The target was a bacterial phage-related protein, and the binder was a nanobody, a single antibody domain with three variable loops (CDR1 to CDR3).

Target sequence: MNRDIEYIAYQGEKFTIEWYFDEKKHSQSQEYYYSLNKDERIQLLKLLKRMGDAGIIHDKTKFRHEGDKIYAFKPKPDRFLCFFFEDRKIILTNAFRKKQDKLPLTEKEKALKVMDQYTSRVKTGDYYD

Starting nanobody sequence: EVQLVESGGGLVQPGGSLRLSCAASGFTFSEYNMGWFRQAPGQEREFVALILWIGDITDYEDSAKGRFTISRDNAKNTVYLQMNSLKPEDTGVYFCAASKDMYPTDGDDDYWGQGTQVTVSS

This is the structural model for those sequences.
């Protein structure tokens, strides 16, 4: 098991924002981020910095609640789903390019599965080793 | 049934202080962001202060910074607004709001109280 996983996407004064890594050490959200061009990556980083440093993004076109404790960073046209966790953490679950206003059910289901997996693995001490 | 009940408003002289309270029921208070908004006659409702559910993270409109303090007590399901150094332009009806989004709006998933009047006048 590789103990050098770089969980942190951004570490700010108000929140630490992390990529989720599965048991095979893969992060769909991080891999999606690296598939973006430079300008698209900068757009996400601006939102992560604002959330991490200030703890609040007022504009619902940039950050919003998607139900069931799932939230989204919205660096148009991409979406990075996430949830809030203890110790001022935000966990990025999965990302996709949205072509319609409504969140695809399959993407929300993926985020919910990640939230359950993350929470369980942290609770048993099997995540950050 | 969801209820947000504001109290603590009143008439105060400029430079005075008031403490508003908002007692919440009917939802899991500890999972909601709480905010205060105010509305002067003939004006749109405007943001005053916000406190997130996940700690002591707060936000204020510019004129409230340094004068107002928002706080919450999850054991009492209550959010407070301590208002110091009050000015006539602070006059209005103050509403408590709850949302799972960063900012409460008039959307279906947000809750609003009935408001409490604050009047700052000599």
């Amino acid at each position: 098991m590789n103990r050098d996983i770089e969980y942190i996407a951004y570490q700010g004064e108000k929140f630490t924002i992390e990529w989720y890594f599965d048991e095979k050490k893969h992060s769909q959200s991080q891999e999606y981020y690296y598939s973006l061009n430079k300008d698209e990556r900068i757009q996400l980083l601006k939102l992560l910095k604002r959330m991490g440093d200030a703890g609040i993004i007022h504009d619902k076109t940039k950050f919003r609640h998607e139900g069931d404790k799932i939230y989204a960073f919205k660096p148009k046209p991409d979406r990075f789903l996430c949830f809030f966790f203890e110790d001022r953490k935000i966990i990025l679950t999965n990302a996709f390019r949205k072509k319609q206003d409504k969140l695809p059910l399959t993407e929300k289901e993926k985020a919910l599965k990640v939230m359950d997996q993350y929470t369980s693995r942290v609770k048993t001490g099997d995540y950050y080793d | 049934e969801v209820q947000l009940v504001e109290s603590g408003g009143g008439l105060v002289q400029p430079g005075g202080s008031l403490r508003l309270s908002c007692a919440a029921s009917g939802f899991t208070f500890s999972e909601y962001n709480m905010g205060w908004f105010r509305q002067a006659p003939g004006q749109e409702r405007e943001f005053v202060a916000l406190i997130l559910w996940i700690g002591d993270i707060t936000d204020y409109e510019d004129s409230a910074k340094g004068r107002f303090t928002i706080s919450r007590d999850n054991a009492k399901n209550t959010v407070y607004l301590q208002m110091n150094s009050l000015k006539p332009e602070d006059t209005g009806v103050y509403f408590c709001a709850a949302s799972k989004d960063m900012y409460p709006t008039d959307g279906d998933d947000d809750y609003w109280g009935q408001g409490t009047q604050v009047t700052v006048s000599s």

The site on the target combined hydrophobic residues (Phe15, Met51, Ile56, Ile57, Phe63 and Phe84) with polar and charged ones, including His58, Lys60, Arg64, His65, Asp68, Lys69 and Tyr71. The nanobody met it mainly through CDR2 and CDR3. Residues are numbered sequentially along each chain, not by an antibody scheme. Every structure and binding outcome here came from computation, not measurement. Each trial was made from, and compared with, the parent sequence, meaning the best design up to that point.

The first trial was G55A, at a CDR2 glycine with no stable contact with the target. The substitution was predicted to improve binding and entered the parent sequence. Alanine made no lasting contact either, although the binder's Asp110 gained a salt bridge to target Lys60. Replacing a flexible glycine may have steadied the loop, but the local contacts did not explain the gain.

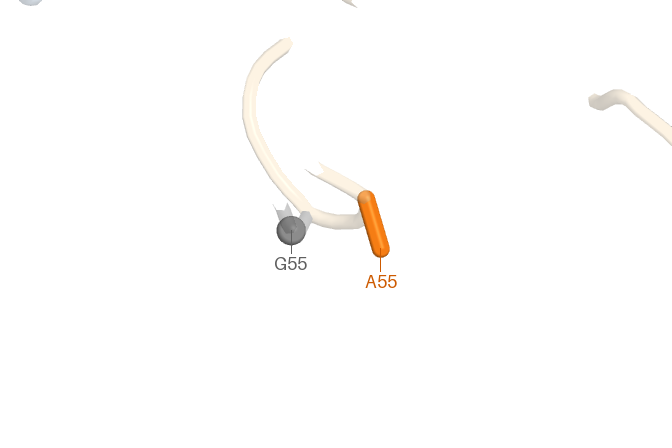
G55A is shown with the old side chain in gray and the new in orange; target residues, blue in these close-ups, are too distant to appear here. In every panel, a dashed line is a polar contact in that particular model; only those that persist from model to model count as bonds in the text.

Trial 2 made K100D in CDR3, where the lysine lay against target His65 and hydrogen-bonded through its backbone to target Tyr71. This charge reversal was expected to hurt and was dropped. Asp100 kept both contacts and added hydrogen bonds to His65, while binder Glu31 paired with target Lys69. However, the binder's Asp101 lost its salt bridge to target Lys60. That loss, or a negative charge near target Asp68, may have outweighed the new bonds.

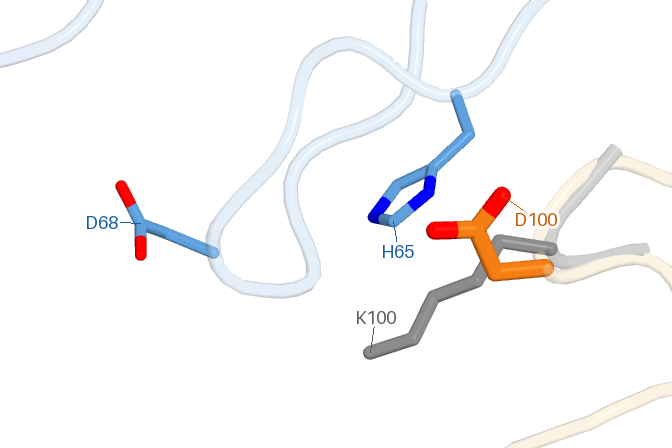
K100D is shown with target His65 and Asp68.

Trial 3 combined D56Q/I57W/D101H. In the parent sequence, Asp56 formed a salt bridge with target Arg88, and Ile57 rested on target Phe15, Gly55 and Ile56. Binder Asp101 touched the target's Lys60 and Arg64, pairing with the lysine's charge and hydrogen-bonding to the His65 backbone. The variant was far inferior by the score and could not be placed reliably on the target. Lost charge pairs and a bulky tryptophan were both plausible causes, but their effects could not be separated.

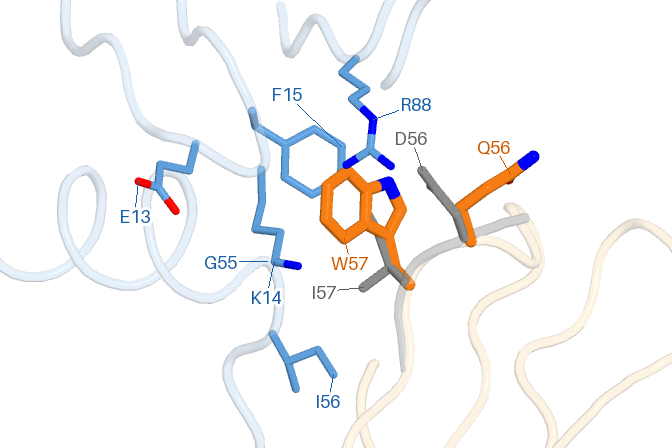
I57W and D56Q are laid onto the earlier design's pose, with target Glu13, Lys14, Phe15, Gly55, Ile56 and Arg88.

Trial 4, K100R, returned to the lysine that contacted target His65 and Tyr71. Predicted binding was about the same, so the parent sequence kept lysine. Arginine preserved the old contacts and added hydrogen bonds to target His65 and the Asp68 backbone. Either long, positive side chain apparently suited this position, and extra hydrogen bonds brought no clear benefit.

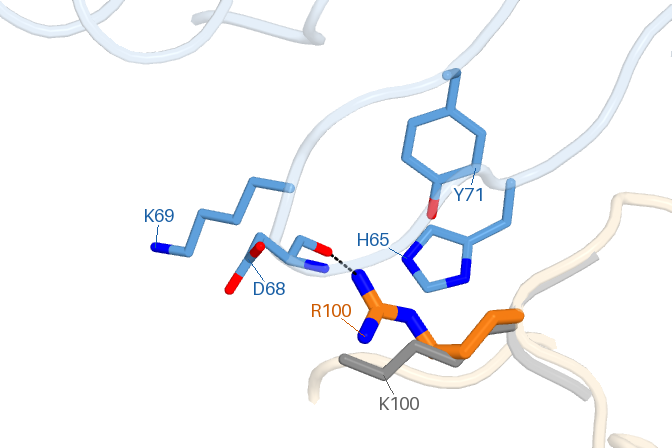
K100R is shown among target His65, Asp68, Lys69 and Tyr71.

Trial 5 introduced M34F/K100D/M102P. The binder's Met34, in CDR1, had no persistent target contact, and Lys100 met target His65 and Tyr71. Its Met102 nestled among target Met51, Ile56, Ile57, Phe63 and Phe84. The combination was expected to reduce affinity greatly, and no dependable bound arrangement emerged. Proline lacks methionine's reach and constrains the backbone, so it may have left that hydrophobic patch uncovered. Still, K100D had been unfavorable alone, and Phe34 might have disturbed the fold.

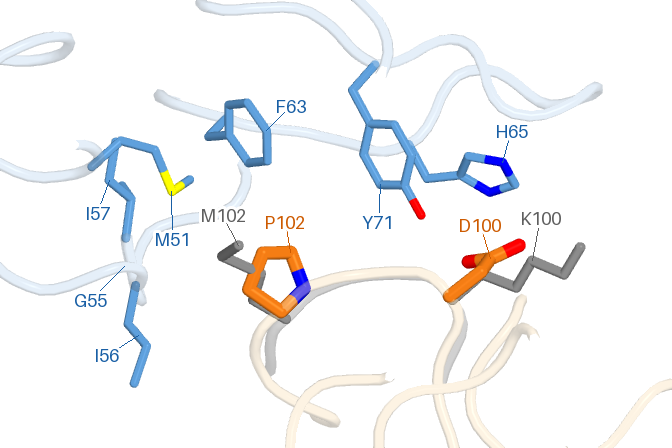
M102P and K100D are shown with target Met51, Gly55, Ile56, Ile57, Phe63, His65 and Tyr71.

Trial 6 made I57F, at the CDR2 isoleucine resting on target Phe15, Gly55 and Ile56. This substitution was predicted to impair binding severely, leaving the nanobody's position uncertain. An aromatic ring probably did not fit where the smaller, branched side chain had. That reading also agreed with trial 3, which had put tryptophan here.

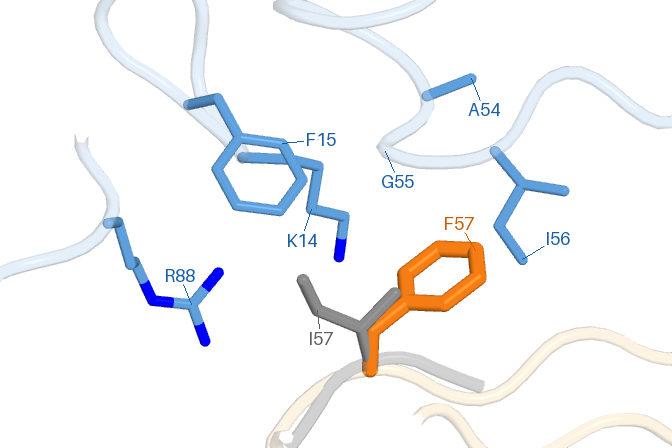
I57F is laid onto the earlier design's pose, near target Lys14, Phe15, Ala54, Gly55, Ile56 and Arg88.

Trial 7 changed CDR3 with K100R/D106E/G107D. Lys100 contacted target His65 and Tyr71, whereas Asp106 and Gly107 had no regular partner on the target. The set was expected to enhance affinity, and all three substitutions joined the parent sequence. Arg100 repeated its contacts from trial 4, and Glu106 found no steady partner. Asp107 formed salt bridges with target Lys60 and Arg64, and binder Asp101 gained one with Arg64. Since K100R alone had been neutral, added negative charge beside this basic pair was a likely explanation, though G107D was never tested alone.

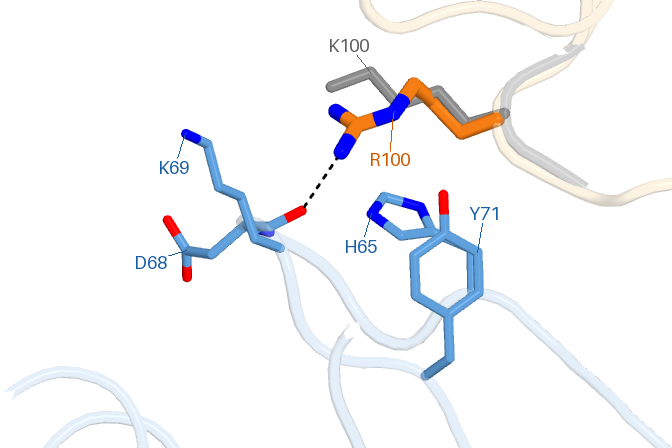
K100R, one of this trial's substitutions, is shown with target His65, Asp68, Lys69 and Tyr71.

Trial 8, D101Y, replaced the aspartate that now bridged target Lys60 and Arg64 and hydrogen-bonded to the His65 backbone. By the score, the result was far inferior to the parent sequence. No convincing complex was obtained. Tyrosine removed the charge and added a large ring, probably disrupting a polar network built around a short acidic side chain.

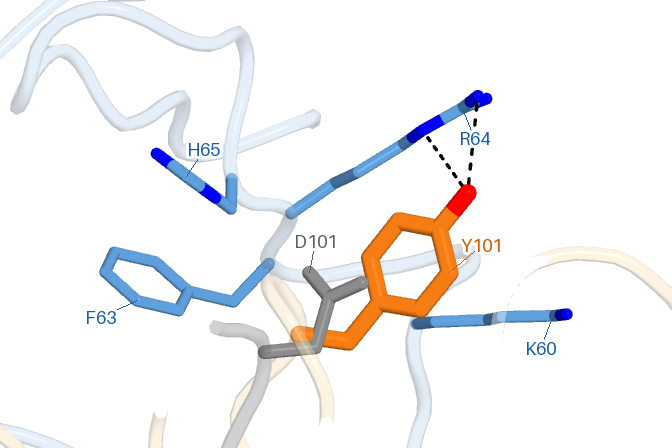
D101Y is shown with target Lys60, Phe63, Arg64 and His65.

Trial 9 was L50V/S99R/D110E. The binder's Leu50 leaned on target Ile56, its Ser99 grazed target Lys60, and its Asp110 formed a salt bridge with that same lysine. Together the substitutions were expected to hurt badly, and the binding geometry was unresolved. Arginine may have repelled Lys60, valine may have fallen short of Ile56, or glutamate may have misplaced the charge; the trial could not distinguish these.

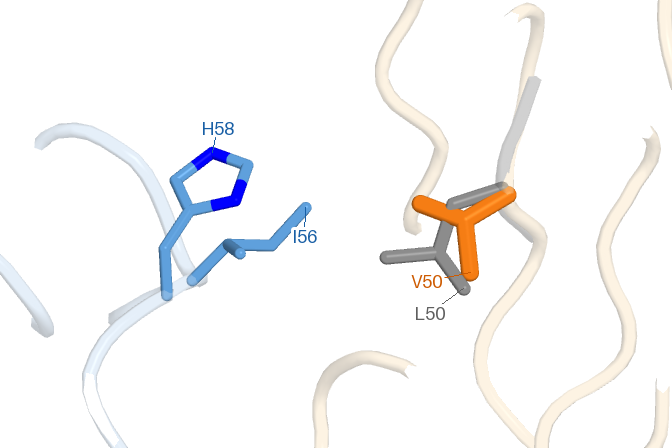
L50V is shown beside target Ile56 and His58.

Trial 10 made S99P/D101E/Y103N. Ser99 lightly brushed target Lys60, Asp101 engaged target Lys60, Arg64 and His65, and Tyr103 lay against target His58. A large loss of affinity was predicted, with no trustworthy placement of the binder. Glutamate kept the charge at position 101, but its extra length, a proline in the loop or the loss of the aromatic ring could each have upset CDR3.

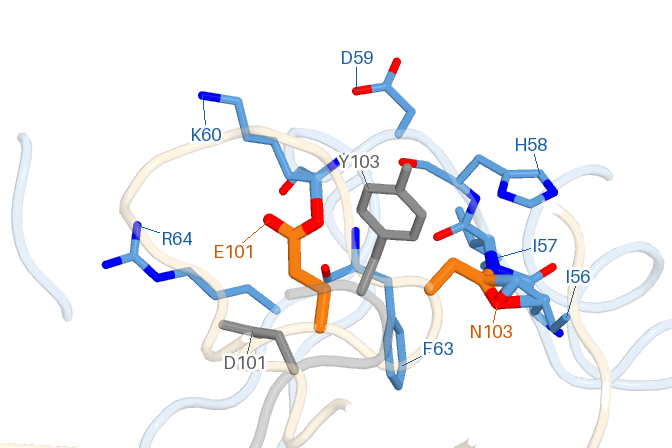
D101E and Y103N are shown with target residues including His58, Lys60, Phe63 and Arg64.

In trial 11, R100G replaced the arginine that lay against target His65 and hydrogen-bonded to it, to the Asp68 backbone and to Tyr71. The substitution was expected to reduce affinity sharply. Glycine retained only the backbone hydrogen bond to Tyr71, and binder Thr105 lost its packing against target Lys60, although binder Glu31 gained a salt bridge to target Lys69. Taken with the lysine and aspartate results, this suggested that the position favored a long, positive side chain. Glycine may also have loosened the loop.

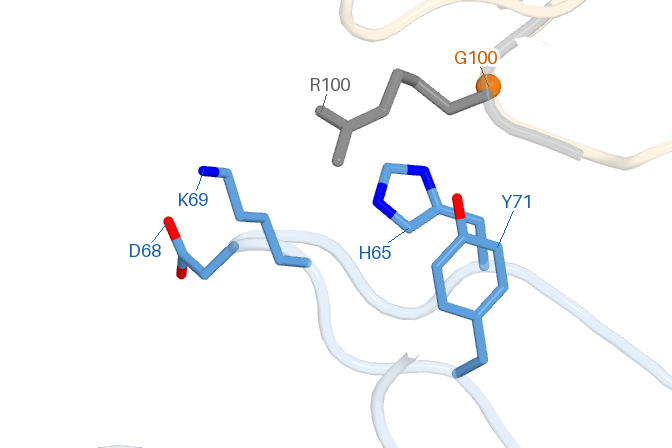
R100G is shown with target His65, Asp68, Lys69 and Tyr71.

Trial 12 made D56N, at a CDR2 aspartate that by now only skimmed target Arg88. Predicted binding hardly changed, and the parent sequence stayed as it was. Asn56 had no sustained target contact, which suggested that the charge here contributed little.

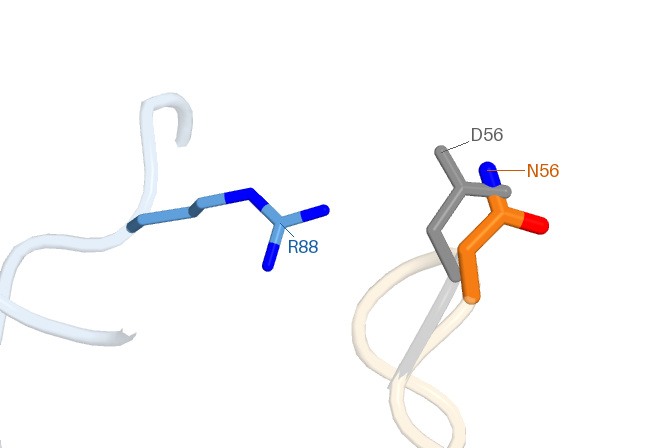
D56N is shown near target Arg88.

Trial 13, L50I, exchanged the leucine against target Ile56 for its isomer. The variant was roughly level by the score and was not adopted. Ile50 made only glancing contact with target Ile56 and His58, and binder Asp101 lost its salt bridge to target Arg64. The position seemed to tolerate a differently shaped side chain of the same size.

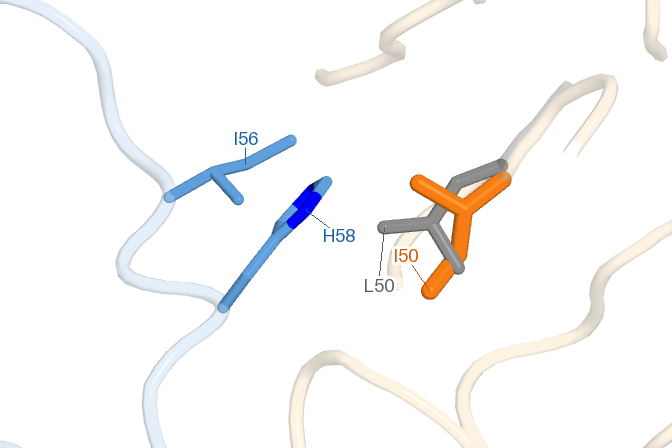
L50I is shown with target Ile56 and His58.

Trial 14 made L52W, at another CDR2 leucine touching target Ile56. It was predicted to impair binding greatly, and the nanobody had no well-defined place on the target. As at binder position 57, a large ring probably crowded a space suited to an aliphatic side chain.

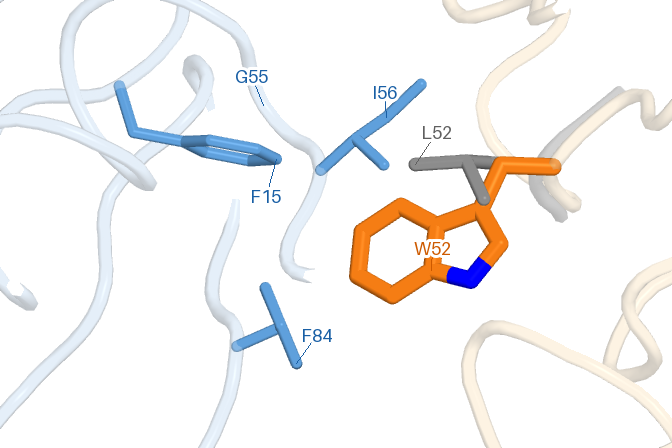
L52W is shown among target Phe15, Gly55, Ile56 and Phe84.

Trial 15 was N33T, at a CDR1 asparagine without a stable target contact. This substitution was expected to help greatly and was kept. Threonine had no steady contact either, but binder Leu50 now packed against target His58, and binder Trp53 against target Tyr71. The effect was presumably indirect, perhaps through better positioning of CDR2.

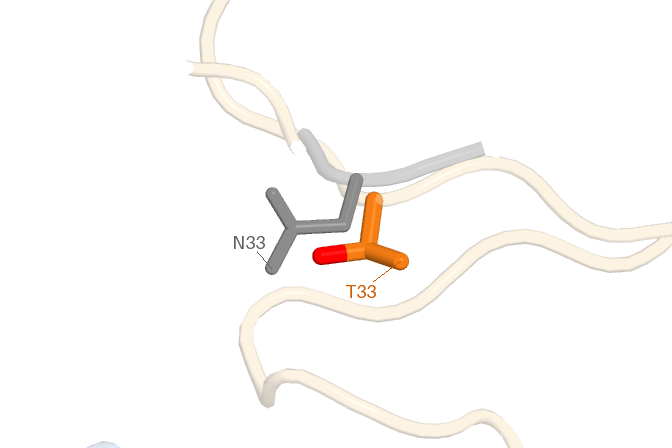
N33T is shown with no target residue close enough to be drawn.

The best design overall carried N33T/G55A/K100R/D106E/G107D. It was far superior to the starting nanobody by the score, and its interface was predicted with confidence.

Final nanobody sequence: EVQLVESGGGLVQPGGSLRLSCAASGFTFSEYTMGWFRQAPGQEREFVALILWIADITDYEDSAKGRFTISRDNAKNTVYLQMNSLKPEDTGVYFCAASRDMYPTEDDDDYWGQGTQVTVSS

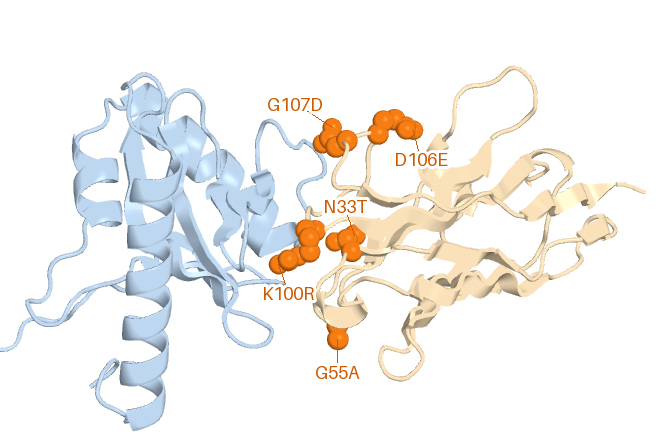
The whole final complex is shown with the target in pale blue, the binder in pale orange and the side chains that differ from the start as orange spheres.

The predictions favored a binder that covered the target's hydrophobic residues with closely fitting side chains. Binder Met102 reached the patch around target Met51, Phe63 and Phe84, while the binder's Leu52, Trp53, Ile54 and Ile57 together covered target Phe15, Ile56, Tyr71 and Phe84. Target His58 was held by binder Phe47, Leu50 and Tyr103, with a hydrogen bond from binder Asp59.

For the polar part of the site, they favored lysine or arginine at binder position 100, against target His65, and aspartate at 101, facing target Lys60 and Arg64. Further acidic residues nearby appeared useful, although binder Asp110 kept its salt bridge in the final complex while those of Asp107 were no longer evident. Threonine at 33 and alanine at 55 were preferred despite making no steady target contact. The predictions argued against aromatic bulk at binder positions 52, 57 and 101, and against glycine or aspartate at 100. Proline in CDR3 was also suspect, though it was tested only alongside other substitutions.